Interviewer: The target is a DUF6286 domain-containing protein from Streptomyces.

Target sequence: MEAGAGAGAGAGVAVRAGIDRTSAGLVLRDRAMEVPGVRSARVEVGRRRVRARALAHFRDLDEVRADLDAALHEGIRQLGLARRPALSVRVRRSAKSKG

Starting antibody Fv, numbered sequentially along each chain: VH: EVQLVESGGGLVQPGGSLRLSCAASGFTLSDYEMNWVRQAPGKGLEWVGEIQVNDPEITTHYAESVKGRFTISRDDSKNSLYLQMNSLKTEDTAVYYCARDSAATNFTDDDPPEDAPWGQGTTVTVSS VL: DIVMTQTPLSLSVTPGQPASISCKSSQSFSGPSYLASFNWVLQKPGQSPQRLIYELSNRASGVPDRFSGSGSGTDFTLKISRVEAEDVGVYYCMQDLDPTTFGQGTKLEIK

Backbone model:
């Protein structure tokens, strides 16, 4: 039985039947915030895509991006999302200018 | 329908300033991340900068070639994006496009990047 | 910044024949999130650029199935199985993983 709408059997350690996409986004955002160097993160979960945006400080952006990719892939796996969503990760340096 | 219209281009001397506008219609600009991209005559596309929504703040980021000289801003009441260009150089001569990127709020799979519009462009010429 | 290098820079093709454009990146795109940031953009004569392929291999709305994108690591390819007159323009590879960068462009012409 596949994980998804109405089905909770076989879900991973982090996911129960009925978790909505907003709750999944908050869980994944918390996982992103655990990556060293991440100052802030936003994670949006759709049916086919997970979109993560992060601001980083002190670390090489390539390293932060790789750690985010790994952490978010693992988080997605643990949540047992119905289909393997495409993951999009962007990392930028904190900016000081405000318009 | 969904449109972006750039304006404010013109002829300016090196060291001068110019402000470009990008008026959006058919969507709420503040819901989306936005980019400025330019194209020098006979050359390829070059990213200039972006405005991103990073909850709860809005941030801007720039190509190294324009950092410190260009500033991106938006006016939600006018549904418009702006590019303030200061200390202009001859190498800033280009057609400037604004382009819509990913939805920043109200994300759904129904807003994939493939439908993101570009404007028609506005021409900036920096010449002494 | 990630440098994107296209070959060839100019391509002249007889209608009905295949075409192939290569793009090499200065950094490896290892993993699904990296590949999701790879795109192709087409600028037809006198028009603004428009997305042709997104997320490595997905055709944008209205793009014919004769266009296909593929690749991994540092090597990416756009293929047109049968070139038509309407395909003329400049094709750019583009990544939006780090600050967005474009390849130099490949001008496709009809012989």
């Amino acid at each position: 039985m596949e994980a998804g709408a109405g089905a909770g059997a076989g879900a991973g350690v982090a996911v129960r039947a009925g978790i909505d996409r907003t709750s999944a986004g908050l869980v994944l955002r918390d996982r992103a915030m655990e990556v060293p160097g991440v100052r802030s993160a936003r994670v949006e979960v759709g049916r086919r895509r997970v979109r993560a945006r992060a601001l980083a400080h002190f670390r090489d952006l390539d390293e932060v991006r790789a750690d985010l990719d790994a952490a978010l892939h693992e988080g997605i796996r643990q949540l047992g999302l119905a289909r393997r969503p495409a993951l999009s990760v962007r990392v930028r340096r904190s900016a000081k200018s405000k318009g | 329908e969904v449109q972006l219209v750039e304006s404010g281009g013109g002829l300016v001397q090196p060291g001068g300033s110019l402000r470009l506008s990008c008026a959006a219609s058919g969507f709420t600009l503040s819901d989306y991340e936005m980019n400025w991209v330019r194209q020098a005559p006979g050359k390829g596309l070059e990213w200039v900068g972006e405005i991103q929504v990073n909850d709860p703040e809005i941030t801007t980021h720039y190509a190294e070639s324009v950092k410190g000289r260009f500033t991106i801003s938006r006016d939600d009441s006018k549904n418009s994006l702006y590019l303030q260009m200061n200390s202009l150089k001859t190498e800033d001569t280009a057609v400037y496009y604004c382009a819509r990127d990913s939805a920043a709020t109200n994300f759904t799979d129904d807003d994939p990047p493939e439908d993101a519009p570009w404007g028609q462009g506005t021409t900036v010429t920096v010449s002494s | 910044d990630i440098v994107m290098t296209q070959t060839p820079l100019s391509l002249s093709v007889t209608p009905g024949q295949p075409a192939s454009i290569s793009c090499k990146s200065s950094q490896s795109f290892s993993g699904p999130s990296y590949l999701a940031s790879f795109n192709w953009v087409l600028q037809k004569p006198g028009q603004s650029p428009q997305r042709l392929i997104y997320e490595l291999s997905n055709r944008a709305s209205g793009v014919p199935d004769r266009f296909s994108g593929s690749g991994s690591g540092t090597d990416f390819t756009l293929k047109i199985s049968r070139v038509e007159a309407e395909d003329v323009g400049v094709y750019y590879c583009m990544q939006d993983l780090d600050p967005t960068t474009f390849g130099q462009g490949t001008k496709l012409e009809i012989k």

Designer: Every structure and every verdict on binding here is computed rather than measured.

Interviewer: With the starting design as the template, what does heavy-chain Glu50→Pro + light-chain Asp96→Gly do?

Designer: The modelled interaction gets far weaker. In the template, heavy-chain Glu50 forms a salt bridge with target Arg92, and light-chain Asp96 forms one with target Arg90. The mutant cannot be placed reliably. Losing those charges is a plausible cause, though proline and glycine may also disturb the loops.

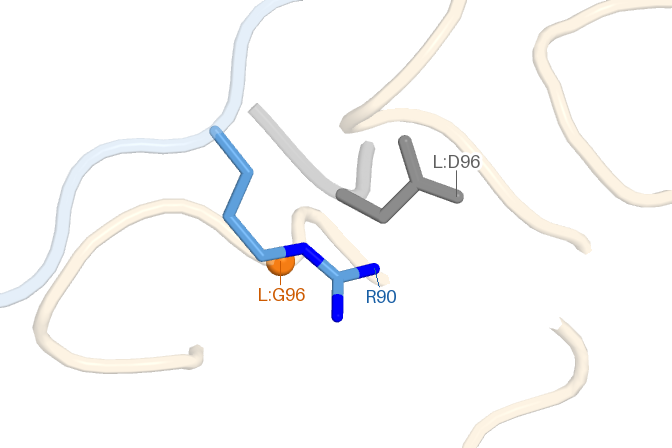
Light-chain Asp96→Gly beside target Arg90, with the old side chain gray, the new one orange and the target blue. The close-ups each come from a single predicted structure, whose polar contacts are dashed; the discussion ignores those that don't recur across predictions.

Interviewer: What about heavy-chain Phe107→Ser + Asp109→Tyr?

Designer: That pair weakens the modelled interaction. Both sit in CDR-H3, where Phe107 rests against target Glu44, Val45, Gly46 and Arg51, and Asp109 hydrogen-bonds to the backbone of target Arg47 and Arg48. No dependable pose emerges, but serine probably cannot cover the surface the ring does.

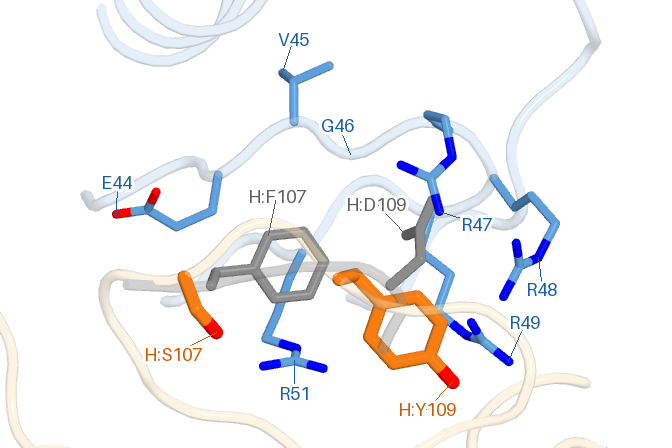
Heavy-chain Phe107→Ser + Asp109→Tyr overlaid on the template's pose, near target Glu44 through Arg49 and Arg51.

Interviewer: And heavy-chain Ile58→Glu + Asp109→Lys?

Designer: The predicted interaction is much weaker. Heavy-chain Ile58 has no consistent target contact, while position 109 faces target Arg47 and Arg48. Lysine there would plausibly be repelled, although the mutant's placement is uncertain and Glu58 may contribute too.

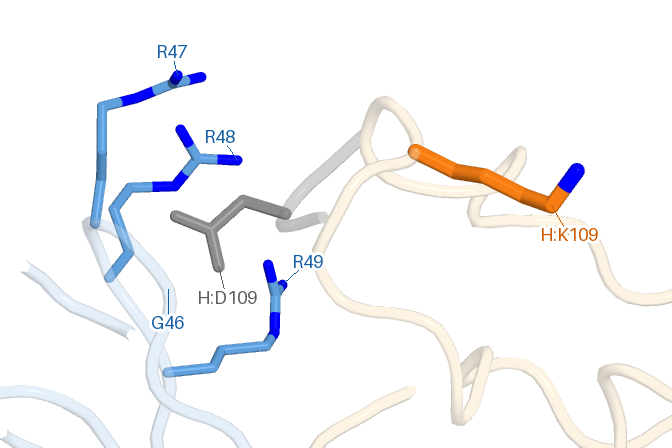
Heavy-chain Asp109→Lys overlaid on the template's pose, near target Gly46 through Arg49.

Interviewer: How does heavy-chain Glu33→Ile + Phe107→Thr fare?

Designer: It gives a far weaker modelled interaction. Glu33, in CDR-H1, pairs with target Arg42, Arg53 and Arg90, and isoleucine cannot form such salt bridges. The ring at heavy-chain 107 goes too. There is no trustworthy pose, and the two losses cannot be separated.

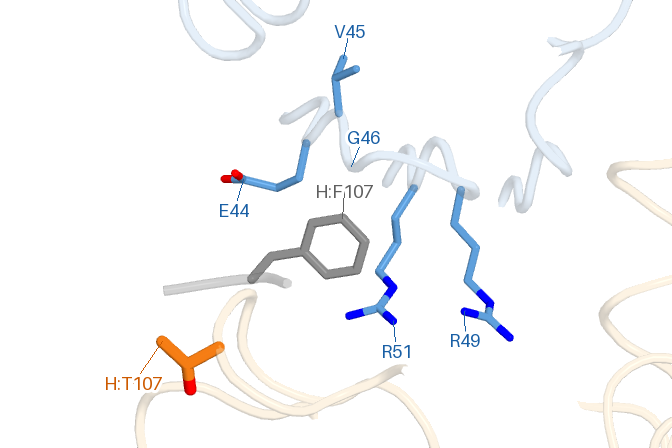
Heavy-chain Phe107→Thr overlaid on the template's pose, near target Glu44, Val45, Gly46 and Arg51.

Interviewer: What happens with heavy-chain Val53→Glu + Phe107→Val?

Designer: The modelled interaction gets weaker. Val53, in CDR-H2, reaches target Arg42 through a backbone hydrogen bond, which glutamate could in principle keep. That makes shrinking heavy-chain Phe107 a suspect, but the mutant's contacts are too uncertain to tell.

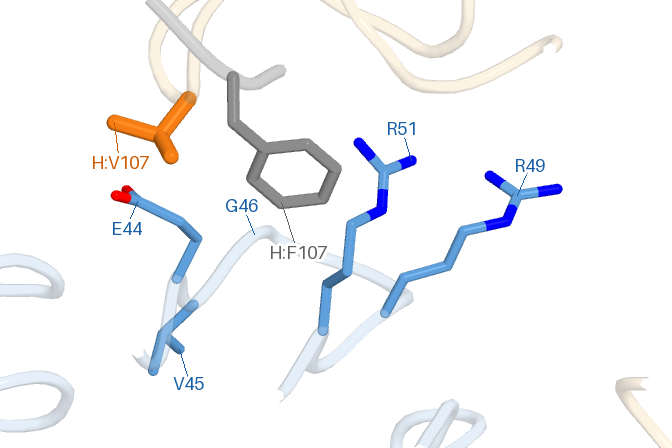
Heavy-chain Phe107→Val overlaid on the template's pose, near target Glu44, Val45, Gly46 and Arg51.

Interviewer: And heavy-chain Ala104→Glu alone?

Designer: The predicted interaction weakens. The backbone of this CDR-H3 alanine hydrogen-bonds to target Arg42, and the mutant has no settled pose. An acid looks attractive among the target's arginines, but there may be room here only for a small side chain.

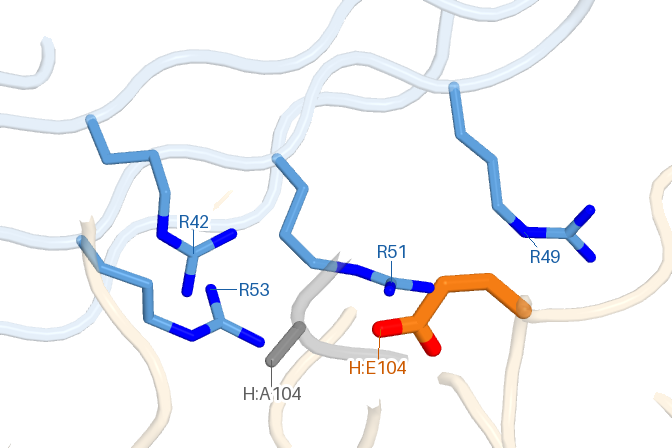
Heavy-chain Ala104→Glu overlaid on the template's pose, near target Arg42, Arg49, Arg51 and Arg53.

Interviewer: What does light-chain Asp98→Ser do?

Designer: It leaves the modelled interaction about the same. Asp98, in CDR-L3, has a salt bridge to target Arg65 and a backbone hydrogen bond to target Arg92, but lies near the like-charged target Asp62. Serine only grazes those arginines, and light-chain Tyr34 loses contact with target Asp69. Relief from repulsion may compensate, along with new hydrogen bonds from heavy-chain Thr108 and Asp110. The starting design remains the template.

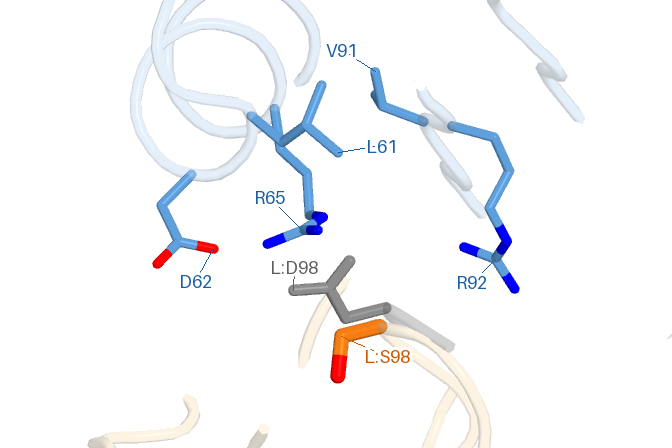
Light-chain Asp98→Ser with target Asp62, Arg65 and Arg92.

Interviewer: How about heavy-chain Ala103→Tyr + light-chain Pro99→Ser?

Designer: The computed interaction comes out weaker. Heavy-chain Ala103 hydrogen-bonds through its backbone to target Arg51, and light-chain Pro99 just brushes target Arg92. Tyrosine may fit poorly, or losing proline may loosen CDR-L3. Without a reliable pose, the contacts cannot decide.

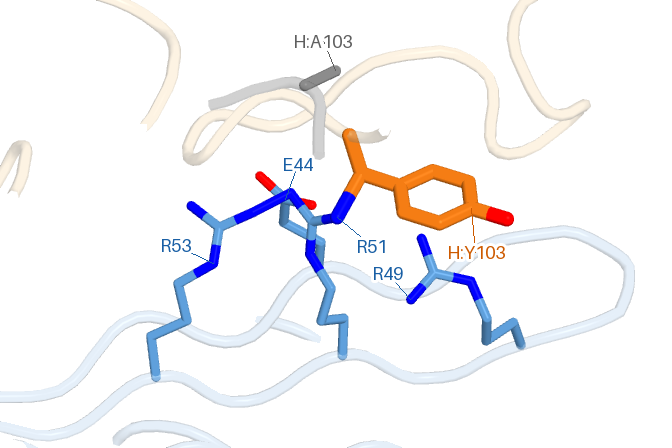
Heavy-chain Ala103→Tyr with target Glu44, Arg49, Arg51 and Arg53.

Interviewer: And heavy-chain Asn54→Leu + light-chain Ala36→Thr?

Designer: The modelled interaction gets stronger, and this mutant becomes the template. Heavy-chain Asn54 lies against target Leu55 alone, whereas leucine also covers target Ala41, Arg42, Arg53 and Ala54, suggesting this patch suits a nonpolar side chain. Light-chain Thr36 turns a glancing contact with target Leu87 into a hydrogen bond to its backbone. Either replacement, or both, could explain the gain.

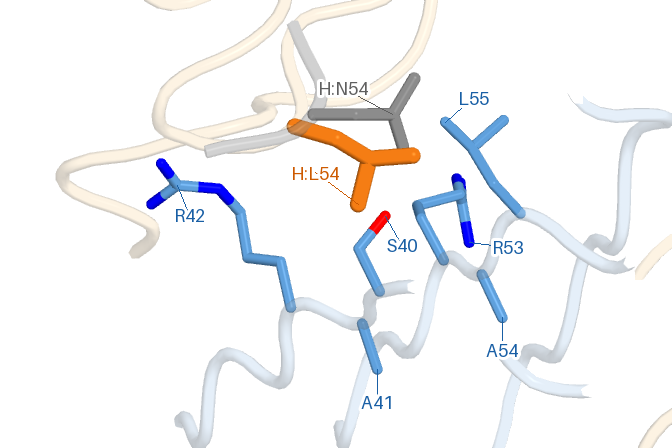
Heavy-chain Asn54→Leu with target Ser40 through Arg42 and Arg53 through Leu55.

Interviewer: What comes of heavy-chain Phe107→Trp?

Designer: The predicted interaction is essentially unchanged, so phenylalanine stays. Tryptophan keeps the packing against target Glu44 and Arg51 but gives up target Val45, Gly46 and Arg49. An aromatic ring against the retained residues may be what matters most.

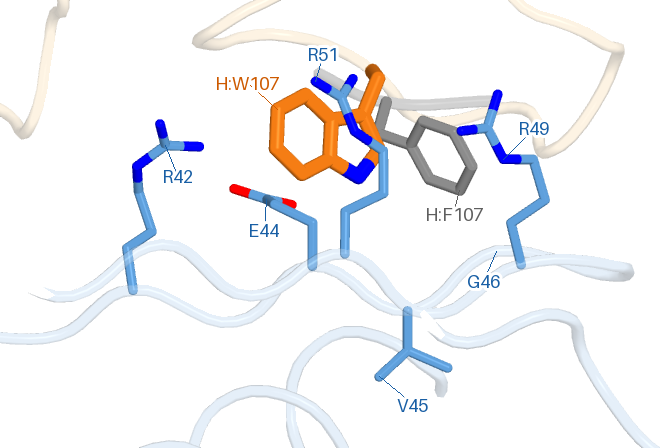
Heavy-chain Phe107→Trp with target Glu44, Val45, Gly46, Arg49 and Arg51.

Interviewer: And heavy-chain Ser102→Glu + light-chain Tyr54→Asp?

Designer: Together they weaken the modelled interaction. Heavy-chain Ser102 sits against target Arg51 and hydrogen-bonds to target Arg53, while light-chain Tyr54, in the framework, skims target Arg49. Neither new acid finds a lasting partner, so negative charge apparently needs the proper geometry to help.

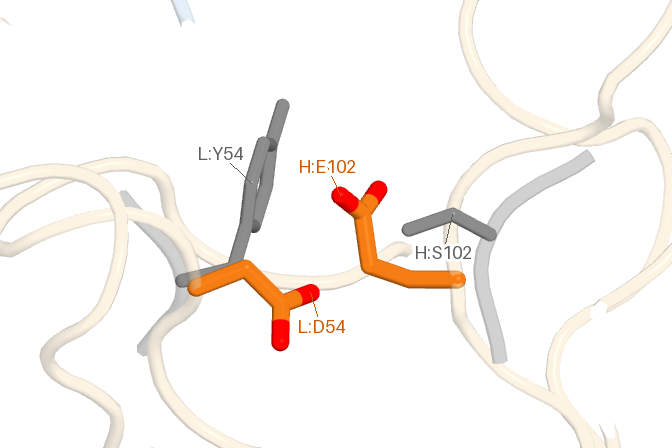
Heavy-chain Ser102→Glu + light-chain Tyr54→Asp, with the template overlaid on the mutant's pose.

Interviewer: What about light-chain Ser37→His?

Designer: This strengthens the modelled interaction and joins the template. The CDR-L1 serine has no persistent target contact, but histidine hydrogen-bonds to target Ser88 and the backbone of target Val89. Its longer reach probably lets it engage that strand. Elsewhere, heavy-chain Asp110 gains a salt bridge with target Arg47, while heavy-chain Ser102 and Thr105 lose some packing.

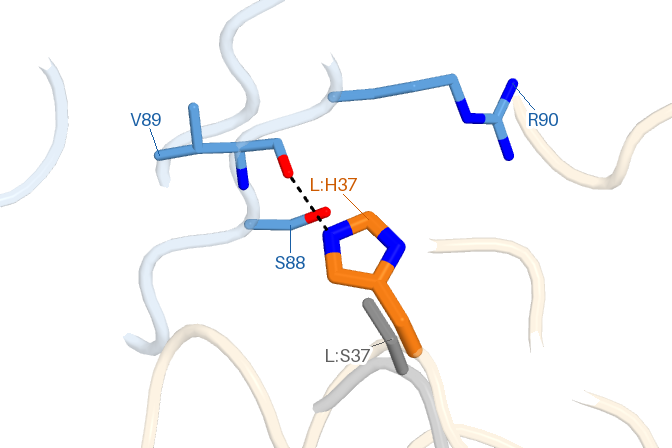
Light-chain Ser37→His with target Ser88, Val89 and Arg90.

Interviewer: How does heavy-chain Asp101→Glu + light-chain Thr36→Tyr compare?

Designer: Its predicted interaction is weaker. Heavy-chain Asp101 forms a salt bridge with target Arg90 that glutamate fails to keep, suggesting that length matters as well as charge. Light-chain Tyr36 packs more fully against target Ala86 and Leu87 than threonine does, but the bridge from heavy-chain Asp110 to target Arg47 disappears.

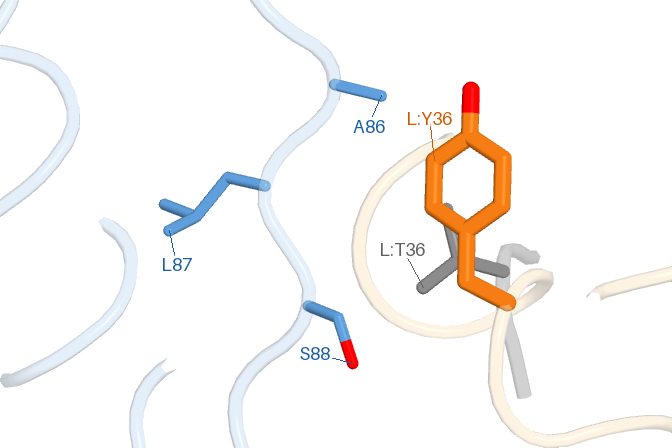
Light-chain Thr36→Tyr with target Ala86, Leu87 and Ser88.

Interviewer: And heavy-chain Glu33→Gln + light-chain Leu97→Asp?

Designer: The modelled interaction gets far weaker. In this template, heavy-chain Glu33 bridges to target Arg51, Arg53 and Arg90, whereas glutamine manages only a hydrogen bond to Arg90. Light-chain Asp97 adds a salt bridge to leucine's packing against target Arg65, but neighboring Asp98 loses its own. Neutralizing Glu33 seems the likelier cause, though it is not isolated.

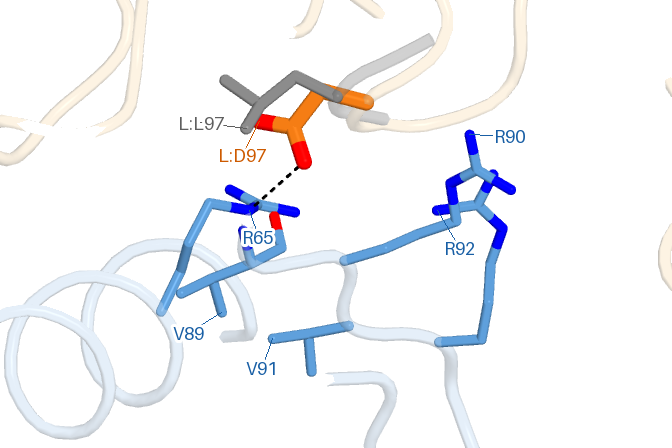
Light-chain Leu97→Asp with target Arg65 and Val89 through Arg92.

Interviewer: What does light-chain Asp98→Ser do on this template?

Designer: The computed interaction holds about level, and aspartate stays. Serine keeps the backbone hydrogen bond to target Arg92 while shedding both the attraction to target Arg65 and the repulsion from target Asp62. Those effects may roughly cancel.

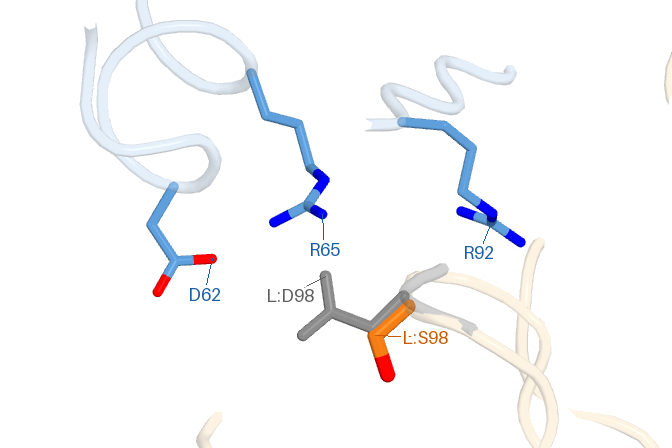
Light-chain Asp98→Ser with target Asp62, Arg65 and Arg92.

Interviewer: And heavy-chain Thr105→Ser?

Designer: There is no appreciable change in the modelled interaction, so the template keeps threonine. It lightly contacts target Arg42 and Glu44, while serine makes a backbone hydrogen bond to that glutamate, apparently with little net benefit.

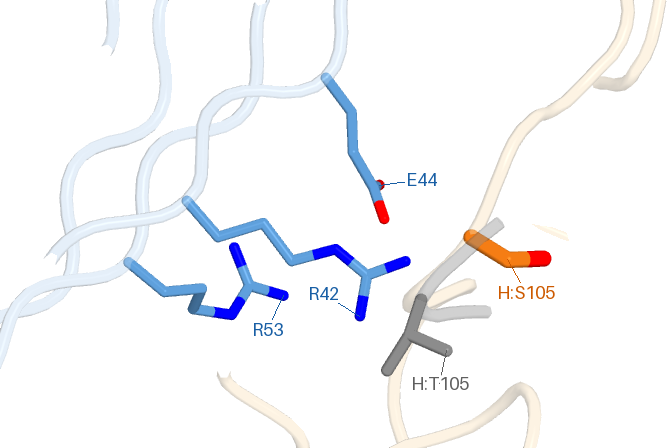
Heavy-chain Thr105→Ser with target Arg42, Glu44 and Arg53.

Interviewer: What happens with heavy-chain Val53→Glu + Ala103→Phe?

Designer: The modelled interaction grows stronger, and both enter the template. Heavy-chain Ala103 hardly reaches target Arg51 and Arg53, whereas phenylalanine lies against both, plus target Ala52, Ser88 and Arg90. Aromatic rings generally pack well against arginine. Heavy-chain Glu53 adds a backbone hydrogen bond to target Arg53 where valine has no stable contact, though light-chain His37 loses its bond to target Ser88.

The ring is a tempting explanation, but neither replacement appears alone. Heavy-chain Tyr103 and Glu53 each occur in an earlier mutant with weaker predicted binding, so the partner replacement, the template or tyrosine's hydroxyl may matter.

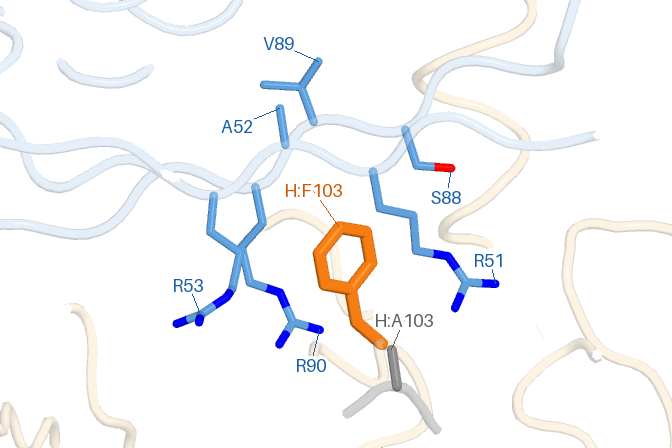
Heavy-chain Ala103→Phe near target Arg51 through Arg53 and Ser88 through Arg90, with the previous template overlaid on the new pose.

Interviewer: And heavy-chain Phe107→Met + light-chain Thr36→Asn?

Designer: That mutant has a weaker modelled interaction. Heavy-chain Phe107 covers target Glu44, Gly46 and Arg51, while methionine scarcely meets Glu44. Light-chain Asn36 preserves threonine's hydrogen bond to target Ser88 and adds one to the backbone of target Leu87, so the lost ring is the more probable cause.

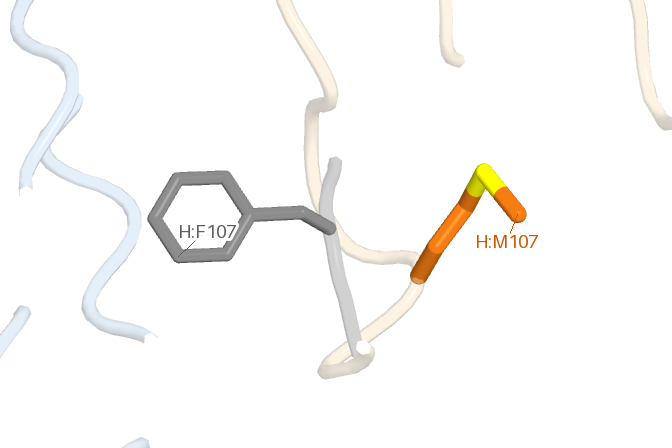
Heavy-chain Phe107→Met, with the template overlaid on the mutant's pose.

Interviewer: Which design is best overall?

Designer: The template carrying heavy-chain Val53→Glu + Asn54→Leu + Ala103→Phe and light-chain Ala36→Thr + Ser37→His. Its modelled interaction is far stronger than the starting design's, and its interface is confidently predicted.

Its sequence: VH: EVQLVESGGGLVQPGGSLRLSCAASGFTLSDYEMNWVRQAPGKGLEWVGEIQELDPEITTHYAESVKGRFTISRDDSKNSLYLQMNSLKTEDTAVYYCARDSFATNFTDDDPPEDAPWGQGTTVTVSS VL: DIVMTQTPLSLSVTPGQPASISCKSSQSFSGPSYLTHFNWVLQKPGQSPQRLIYELSNRASGVPDRFSGSGSGTDFTLKISRVEAEDVGVYYCMQDLDPTTFGQGTKLEIK

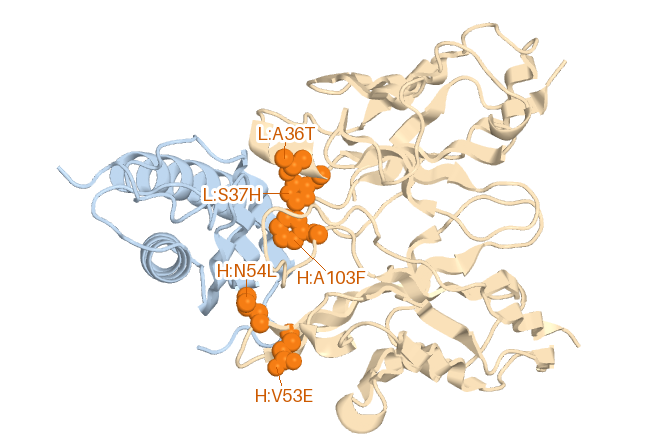
The whole final complex, with the target pale blue, the binder pale orange and side chains that differ from the start as orange spheres.

Interviewer: What does this target want from a binder?

Designer: The predictions favor well-placed acids facing its arginine-rich strands. Heavy-chain Glu33 pairs with target Arg53 and Arg90, heavy-chain Asp101 and light-chain Asp96 with target Arg90, heavy-chain Glu50 with target Arg92, and light-chain Glu55 with target Arg49 and Arg51.

Around those charges, they favor nonpolar packing from the heavy chain: leucine at 54, phenylalanine at 103 and an aromatic ring at 107. On the light chain, they favor hydrogen bonds to target Ser88 and Val89 from Thr36 and His37, the histidine being the only gain traced to a single replacement. Light-chain 98 and heavy-chain 105 tolerate serine.

They disfavor glutamate at heavy-chain 104. With less certainty, because the replacements come in pairs, they also disfavor neutralizing or lengthening the central acids, replacing heavy-chain Asp109 with lysine or tyrosine, removing the ring at heavy-chain 107, and adding acids that reach no partner.